User: The target is a DUF3227 domain-containing protein from a Candidatus Bathyarchaeota archaeon, and the starting design is a 66-residue minibinder.

Target: MVSIFVPNSTHSINDSTDILLEVFRWAFRRIVCSSLGESAGEAVIFFIKETLRRDPIEVLWENPRAVYDEMVRLFGEGTKILISILILNINREYGLSMDPEYFLELMCNGGQSAINEIRSFIESVAKARGGR

Starting design: MDEEKKEKLERISKDFSKELDRLFDQLEDELKDHFDPEDVEEIERGFQELFKKLFDLFIKYIERKL

Co-folded model of the target and the binder:
């Protein structure tokens, strides 16, 4: 079952990746729905999951390029706009400062260094959500 | 589709379109502050396409629920 129990901030995130991703998944859904409205946000999450055939947060953690590519199939030239909106709203909600254009570059890169930076951002969101 | 469902879908569609217009006006202004003025046409095209795609996906989603 879904666990919302989050280890304290001194715990290693690597030992608790499933918990980390669960916290981020909750934060992500909140941001998408507050950005687009409840029903539209749910529709977006539903169709991204449908086209990936997997949980989008797990895929983002493993292969951000795949998430980007499937979003392009759904939104075309609107993909960069949507992702930029979400990043700006994440920054506002959690007190972060990720540049949207830079995040888009990380998603498209496909290299392990870019993946690690995205994972660090996910961790930052999850830690900020846990403190709030 | 019965008339009650048609009327409900029309009402939901109009409400969504109005809400999306309002949200996109705000979001477009905020996003343009993060990009150079030379990118304005690209940003505007992106928002137009995003609006269309979101509307289409939302209608599909609601139709599945109705």
């Amino acid at each position: 079952m879904v666990s919302i129990f989050v280890p304290n901030s001194t715990h290693s995130i690597n030992d608790s990746t499933d918990i980390l991703l669960e916290v981020f998944r909750w934060a992500f859904r909140r941001i998408v729905c507050s950005s687009l409205g409840e029903s539209a946000g749910e529709a977006v999450i539903f169709f991204i999951k449908e086209t990936l055939r997997r949980d989008p947060i797990e895929v983002l953690w493993e292969n951000p390029r795949a998430v980007y590519d499937e979003m392009v199939r759904l939104f075309g030239e609107g993909t960069k706009i949507l992702i930029s909106i979400l990043i700006l709203n994440i920054n506002r909600e959690y007190g972060l400062s990720m540049d949207p254009e830079y995040f888009l570059e990380l998603m498209c890169n496909g290299g392990q260094s870019a993946i690690n930076e995205i994972r660090s951002f996910i961790e930052s969101v999850a830690k900020a959500r846990g403190g709030r | 589709m019965d008339e009650e469902k048609k009327e409900k879908l029309e009402r939901i569609s109009k409400d969504f379109s109005k809400e999306l217009d309002r949200l996109f006006d705000q979001l477009e202004d905020e996003l343009k502050d993060h990009f150079d003025p030379e990118d304005v046409e690209e940003i505007e095209r992106g928002f137009q396409e995003l609006f269309k795609k979101l509307f289409d996906l939302f209608i599909k989603y609601i139709e599945r629920k109705l």

How does the binder sit?

Reply: Two helices lie against the target. Binder Leu27, Leu31, Phe47 and Leu50 cover a hydrophobic patch around target Ile81 and Ile85, while binder Leu57 and Tyr61 meet the target's own Phe47. All structures here are models, and the outcomes are predictions from them, not measurements.

User: Taking the best design so far as the baseline each round, does a binder with tyrosine in place of Phe47 and proline in place of Leu50 gain or lose affinity?

Reply: It loses much predicted affinity and has no reliable pose. Leu50 normally nestles among target Phe75, Gly78, Ile81 and Leu82. Proline probably disrupts the helix there, though tyrosine may contribute.

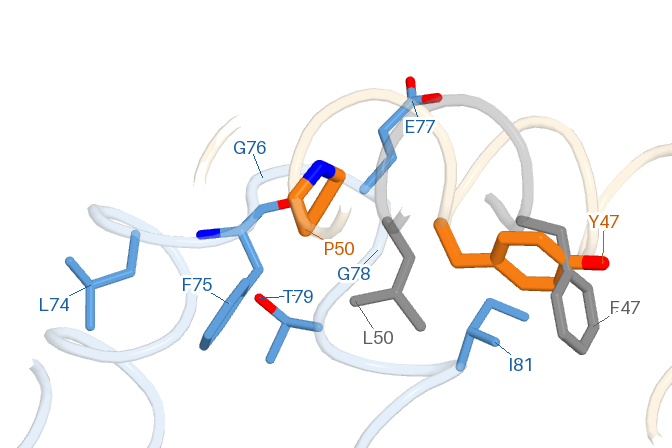
Proline at 50 and tyrosine at 47, overlaid on the earlier pose near target Phe75 and Ile81, with old side chains gray, new ones orange and target residues blue. Dashes in these pictures mark polar contacts in a single prediction; the text counts only contacts that most of the models share.

User: Up, down or flat: how does binding respond to tryptophan in place of Leu23, isoleucine in place of Leu57 and valine in place of Lys60?

Reply: Sharply down, the prediction says. The original residues cover target Leu36, Phe47, Leu74 and Phe75, but the variant cannot be placed confidently, leaving the cause unclear.

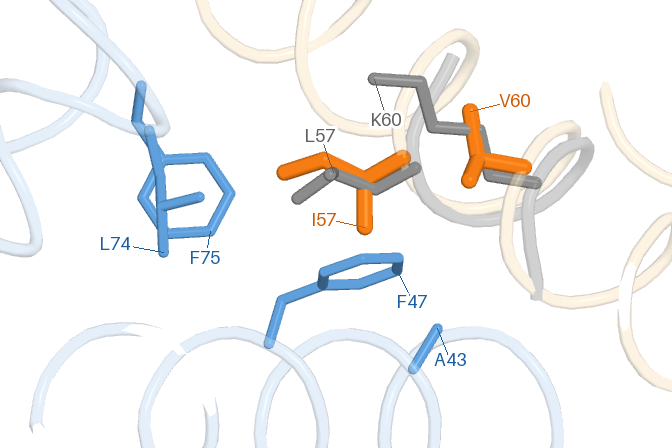
Isoleucine at 57 and valine at 60 near target Phe47, Leu74 and Phe75.

User: If the baseline acquires phenylalanine in place of Gly46 and histidine in place of Phe58, which way does binding move?

Reply: Downward, as modelled. Binder Phe46 rests on target Glu77 and Ile81, which glycine only grazes, and His58 adds a hydrogen bond to target Ser39. However, binder Phe47 loses target Ile85, suggesting disturbed packing.

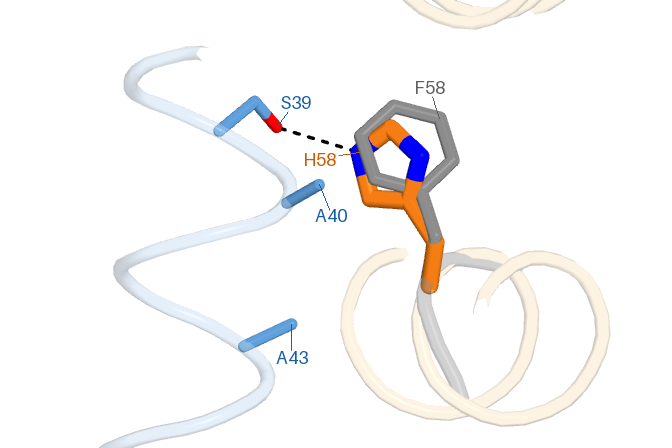
Histidine at 58 near target Ser39, Ala40 and Ala43.

User: With tryptophan in place of His34 and valine in place of Leu50, is binding more or less avid?

Reply: Far less avid in the prediction, with no dependable pose. Valine may underfill leucine's site, or tryptophan may crowd histidine's partner, target Leu88.

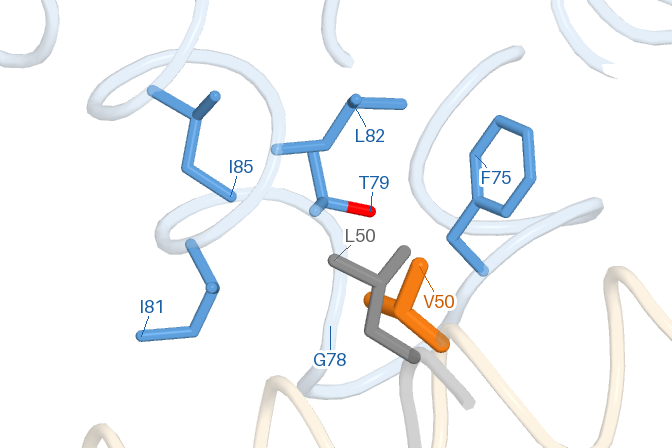
Valine at 50, overlaid on the earlier pose near target Phe75, Ile81 and Leu82.

User: Evaluate leucine in place of Phe58 and lysine in place of Arg64: better, worse or equivalent?

Reply: Predicted to be about equivalent, so the baseline stays. Leu58 keeps target Ser39 but loses Ala40. Lys64 still lies against target Phe46 and Phe47 without arginine's salt bridge to Glu50, which seems dispensable here.

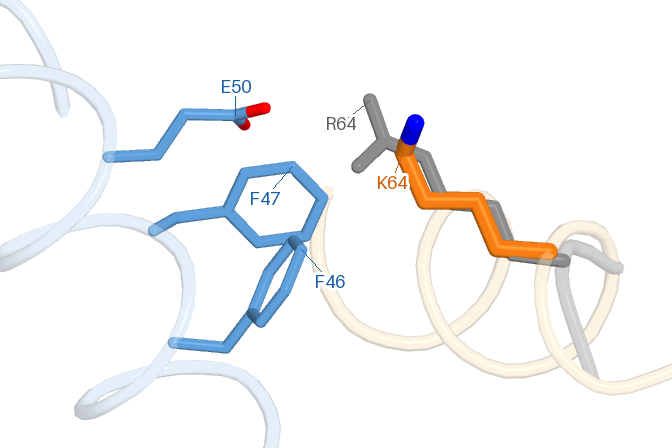
Lysine at 64 near target Phe46, Phe47 and Glu50.

User: Is the target bound less tightly with arginine in place of Glu49 and methionine in place of Leu54?

Reply: Yes, much less tightly by prediction, and the pose is uncertain. Arginine should complement target Glu77 better than glutamate does, so charge alone cannot explain this. Methionine may fit poorly where leucine skims target Leu36, Val44 and Phe75.

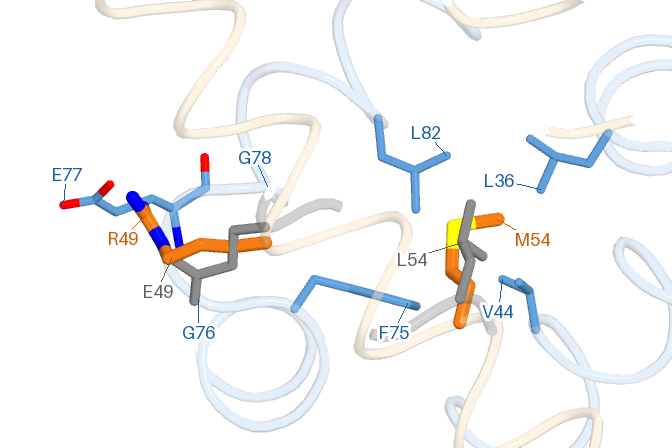
Arginine at 49 and methionine at 54, overlaid on the earlier pose near target Glu77 and Val44.

User: Does tyrosine in place of His34, with valine in place of Glu49, gain or lose affinity?

Reply: It gains predicted affinity, and both substitutions enter the baseline. Tyr34 keeps target Leu88, reaches Pro100 and hydrogen-bonds to Asp99. Val49 gives up a backbone hydrogen bond to target Glu77 but still touches it, now without a like charge. Either change could drive the gain.

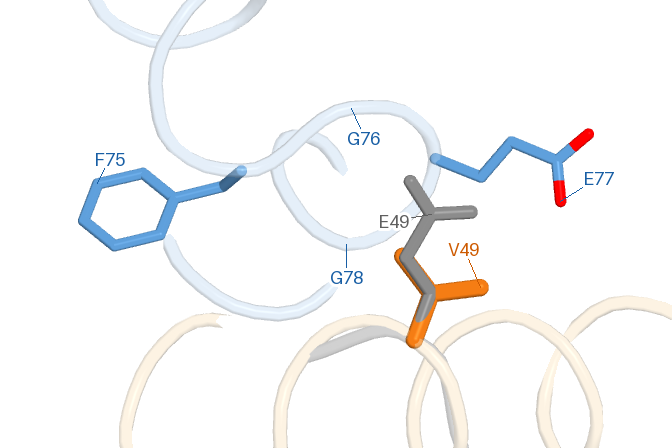
Valine at 49 near target Gly76 and Glu77.

User: Up, down or flat for leucine in place of Phe35, tyrosine in place of Phe47 and leucine in place of Phe58?

Reply: Far down, as computed. Leu35 lets go of target Ser84 and Glu101, while Tyr47 loses target Ile85 and only brushes Ile81, perhaps because its hydroxyl suits that greasy patch poorly. Leu58 retains target Ser39 and adds Ala40.

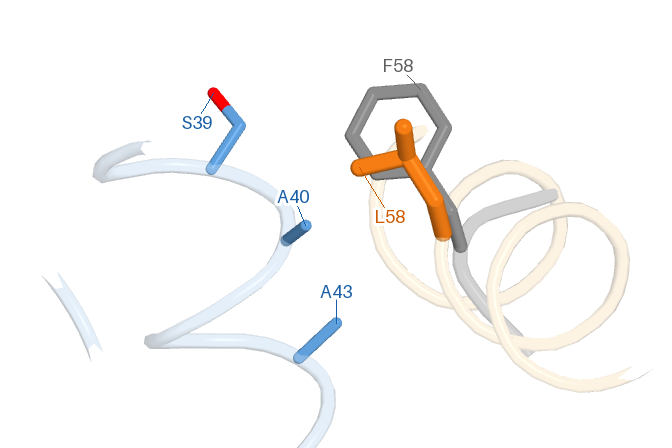
Leucine at 58 near target Ser39 and Ala40.

User: Suppose the baseline takes valine in place of Phe47 and phenylalanine in place of Leu50. Where does binding go?

Reply: Probably nowhere; the prediction is about level and the baseline stays. Val47 loses target Ile85, while Phe50 keeps leucine's partners and adds target Leu36. Growth at one position may offset shrinkage at the other.

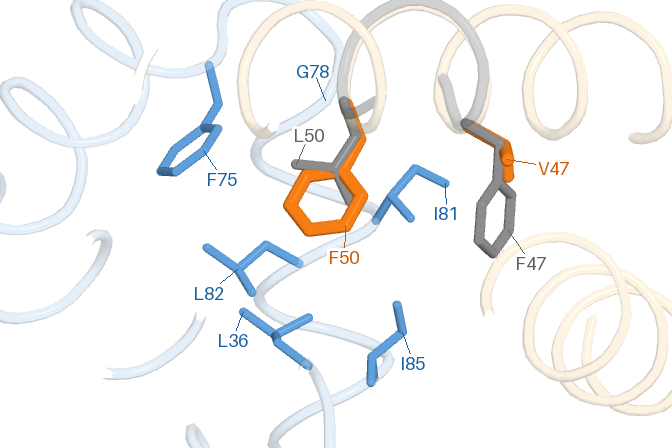
Valine at 47 and phenylalanine at 50 near target Leu36, Ile81 and Ile85.

User: Is binding more or less avid with lysine in place of Gly46 and phenylalanine in place of Arg64?

Reply: Much less avid, as modelled. Lys46 reaches target Ile81, but binder Leu31 loses that same partner, possibly through crowding. Phe64 keeps target Phe46 while giving up target Phe47 and the Glu50 salt bridge.

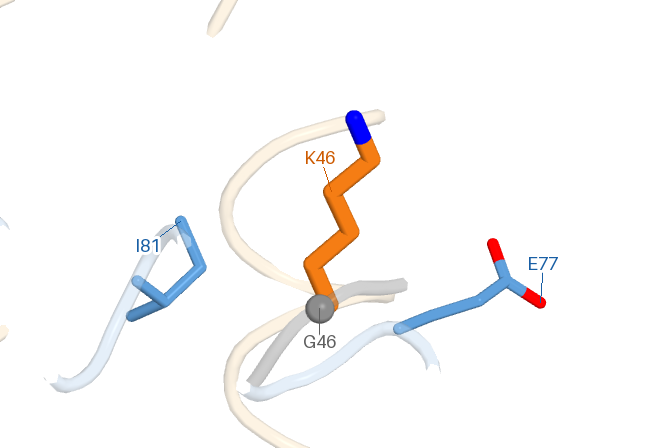
Lysine at 46 near target Glu77 and Ile81.

User: Evaluate arginine in place of Phe16 and tyrosine in place of Phe58.

Reply: A far worse predicted binder. Position 16 trades packing against target Ala40 for a hydrogen bond to Ser39, while position 58 keeps its contact. The polar bond may not repay the lost hydrophobic cover.

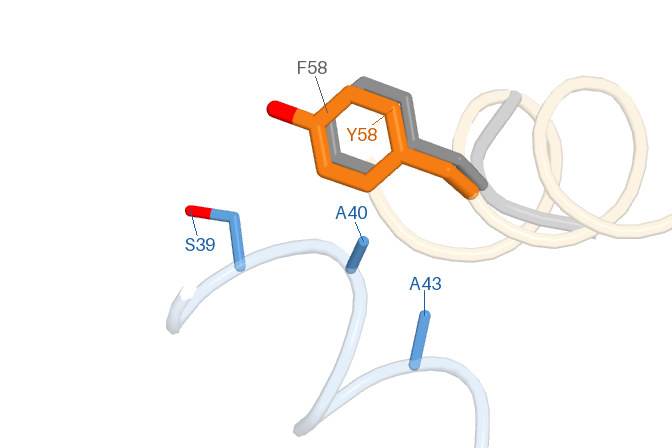
Tyrosine at 58 near target Ser39, Ala40 and Ala43.

User: Is the target held less tightly with isoleucine in place of Leu27 and glutamate in place of Lys53?

Reply: Yes, far less tightly in the prediction, with no trustworthy pose. Leu27 ordinarily meets target Ile85, and Lys53 target Phe75. Altered branching or negative charge near that ring could be responsible.

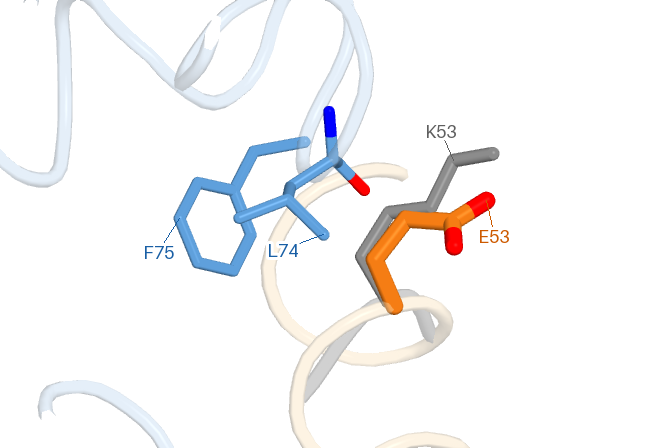
Glutamate at 53 near target Leu74 and Phe75.

User: Does asparagine in place of Leu54, with isoleucine in place of Phe58, gain or lose affinity?

Reply: Predicted affinity falls steeply, and placement becomes uncertain. In the baseline these positions touch target Leu36 and Ser39, respectively. A polar amide beside that leucine is plausibly costly, although isoleucine may also matter.

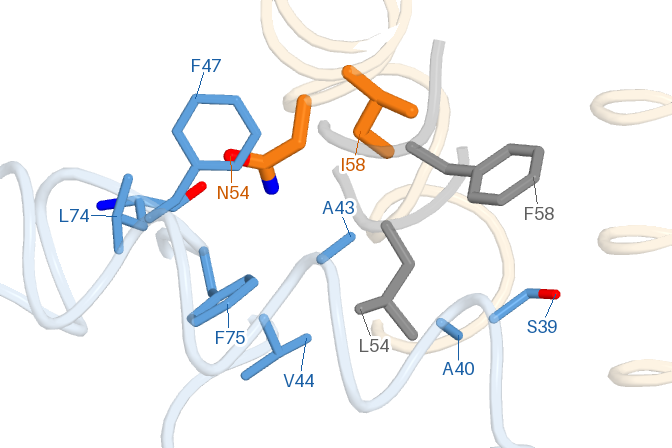
Asparagine at 54 and isoleucine at 58, overlaid on the earlier pose near target Ser39, Val44 and Phe75.

User: Up, down or flat for phenylalanine in place of Leu50 and histidine in place of Tyr61?

Reply: Well down, by a large predicted margin. His61 loses target Glu42 and Ala43, Phe50 exchanges target Ile81 for Leu36 and Val44, and binder Tyr34 loses target Asp99 and Pro100. Histidine is suspect, but Phe50's earlier neutral result includes valine at 47, so neither is isolated.

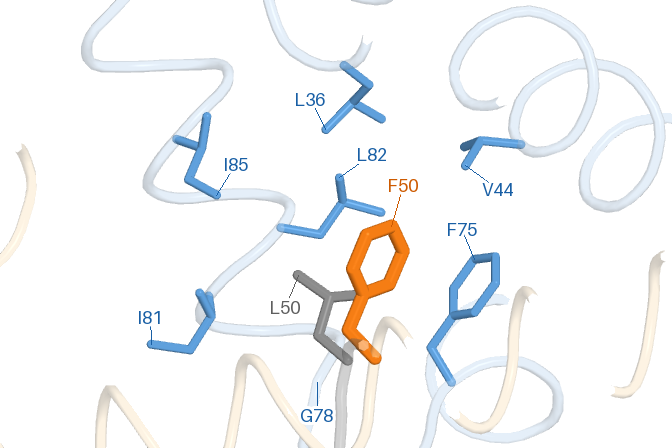
Phenylalanine at 50 near target Leu36, Val44 and Phe75.

User: Where would binding move with isoleucine in place of Glu19, arginine in place of Phe35 and valine in place of Leu54?

Reply: Upward, by prediction, and all three join the baseline. Arg35, in the loop, loses target Ser84 but forms a salt bridge with Glu101. Val54 shifts from target Leu36 to Val44 and Phe75, while binder Phe24 picks up that leucine. Ile19 has no stable contact, so the other two seem likelier contributors.

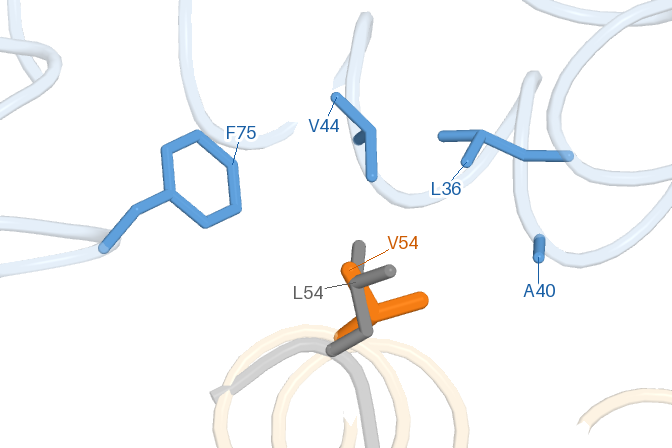
Valine at 54 near target Leu36, Val44 and Phe75.

User: Is binding more or less avid with methionine in place of Lys53 and leucine in place of Arg64?

Reply: Far less avid, by prediction, and the variant finds no convincing placement. In the baseline, these residues on the second helix both touch aromatic rings: Lys53 leans on target Phe75, and Arg64 on target Phe47 while forming a salt bridge with target Glu50. Lysine at 64 is tolerated without that bridge in an earlier round, so losing positive charge at one or both positions may matter more than the bridge itself.

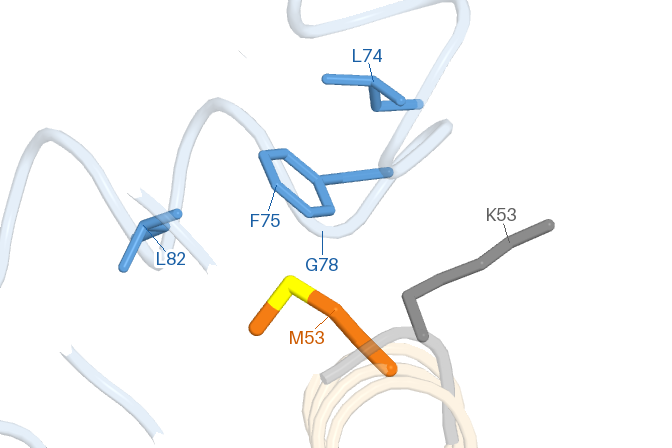
Methionine at 53 near target Leu74 and Phe75.

User: Evaluate glutamate in place of Ile19 and lysine in place of Leu23: better, worse or equivalent?

Reply: A better binder, as modelled, and both are kept. Lys23 preserves the contact with target Leu36, presumably through its hydrocarbon stem, and adds a hydrogen bond to the backbone of target Ser34. The restored Glu19 only grazes target Gly37, though it might stabilize the helix by pairing with Lys23.

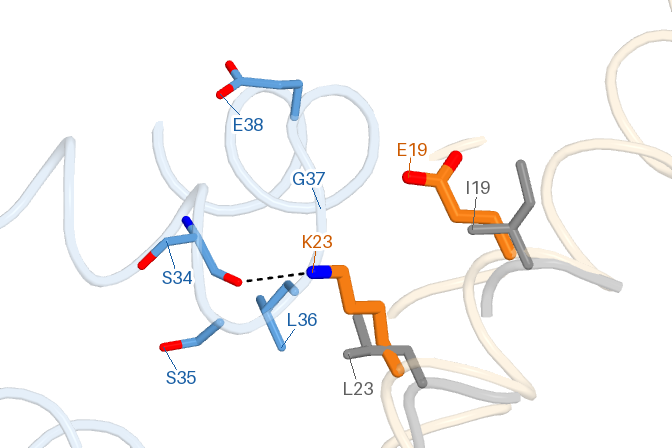
Lysine at 23 and glutamate at 19 near target Ser34, Leu36 and Gly37.

User: Which design is best overall?

Reply: The one with Lys23, Tyr34, Arg35, Val49 and Val54. It has a confidently modelled interface and is predicted to bind far better than the start.

Its sequence: MDEEKKEKLERISKDFSKELDRKFDQLEDELKDYRDPEDVEEIERGFQVLFKKVFDLFIKYIERKL

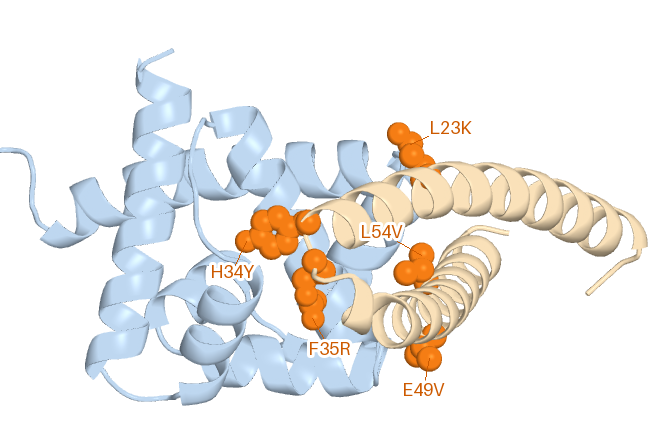
The final complex, with the target pale blue, the binder pale orange and side chains that differ from the start as orange spheres.

User: What does this target want from a binder?

Reply: The predictions favor a hydrophobic center, with binder Leu27, Leu31, Phe47 and Leu50 over the target's Ile81 and Ile85 patch, Val54 and Leu57 against target Phe75, and Tyr61 against target Phe46 and Phe47. At the rim, they favor side chains that both pack and bond: Lys23 to target Ser34, Tyr34 to target Asp99 and Arg35 to target Glu101. Small, uncharged Val49 suits the spot beside target Glu77.

Because the substitutions come in groups, individual warnings are tentative. The predictions lean against proline or valine at binder position 50, tyrosine at 47, bulk at 46, a polar residue at 54, removing the positive charges at 53 and 64, and replacing Phe16 or Tyr61 with something more polar.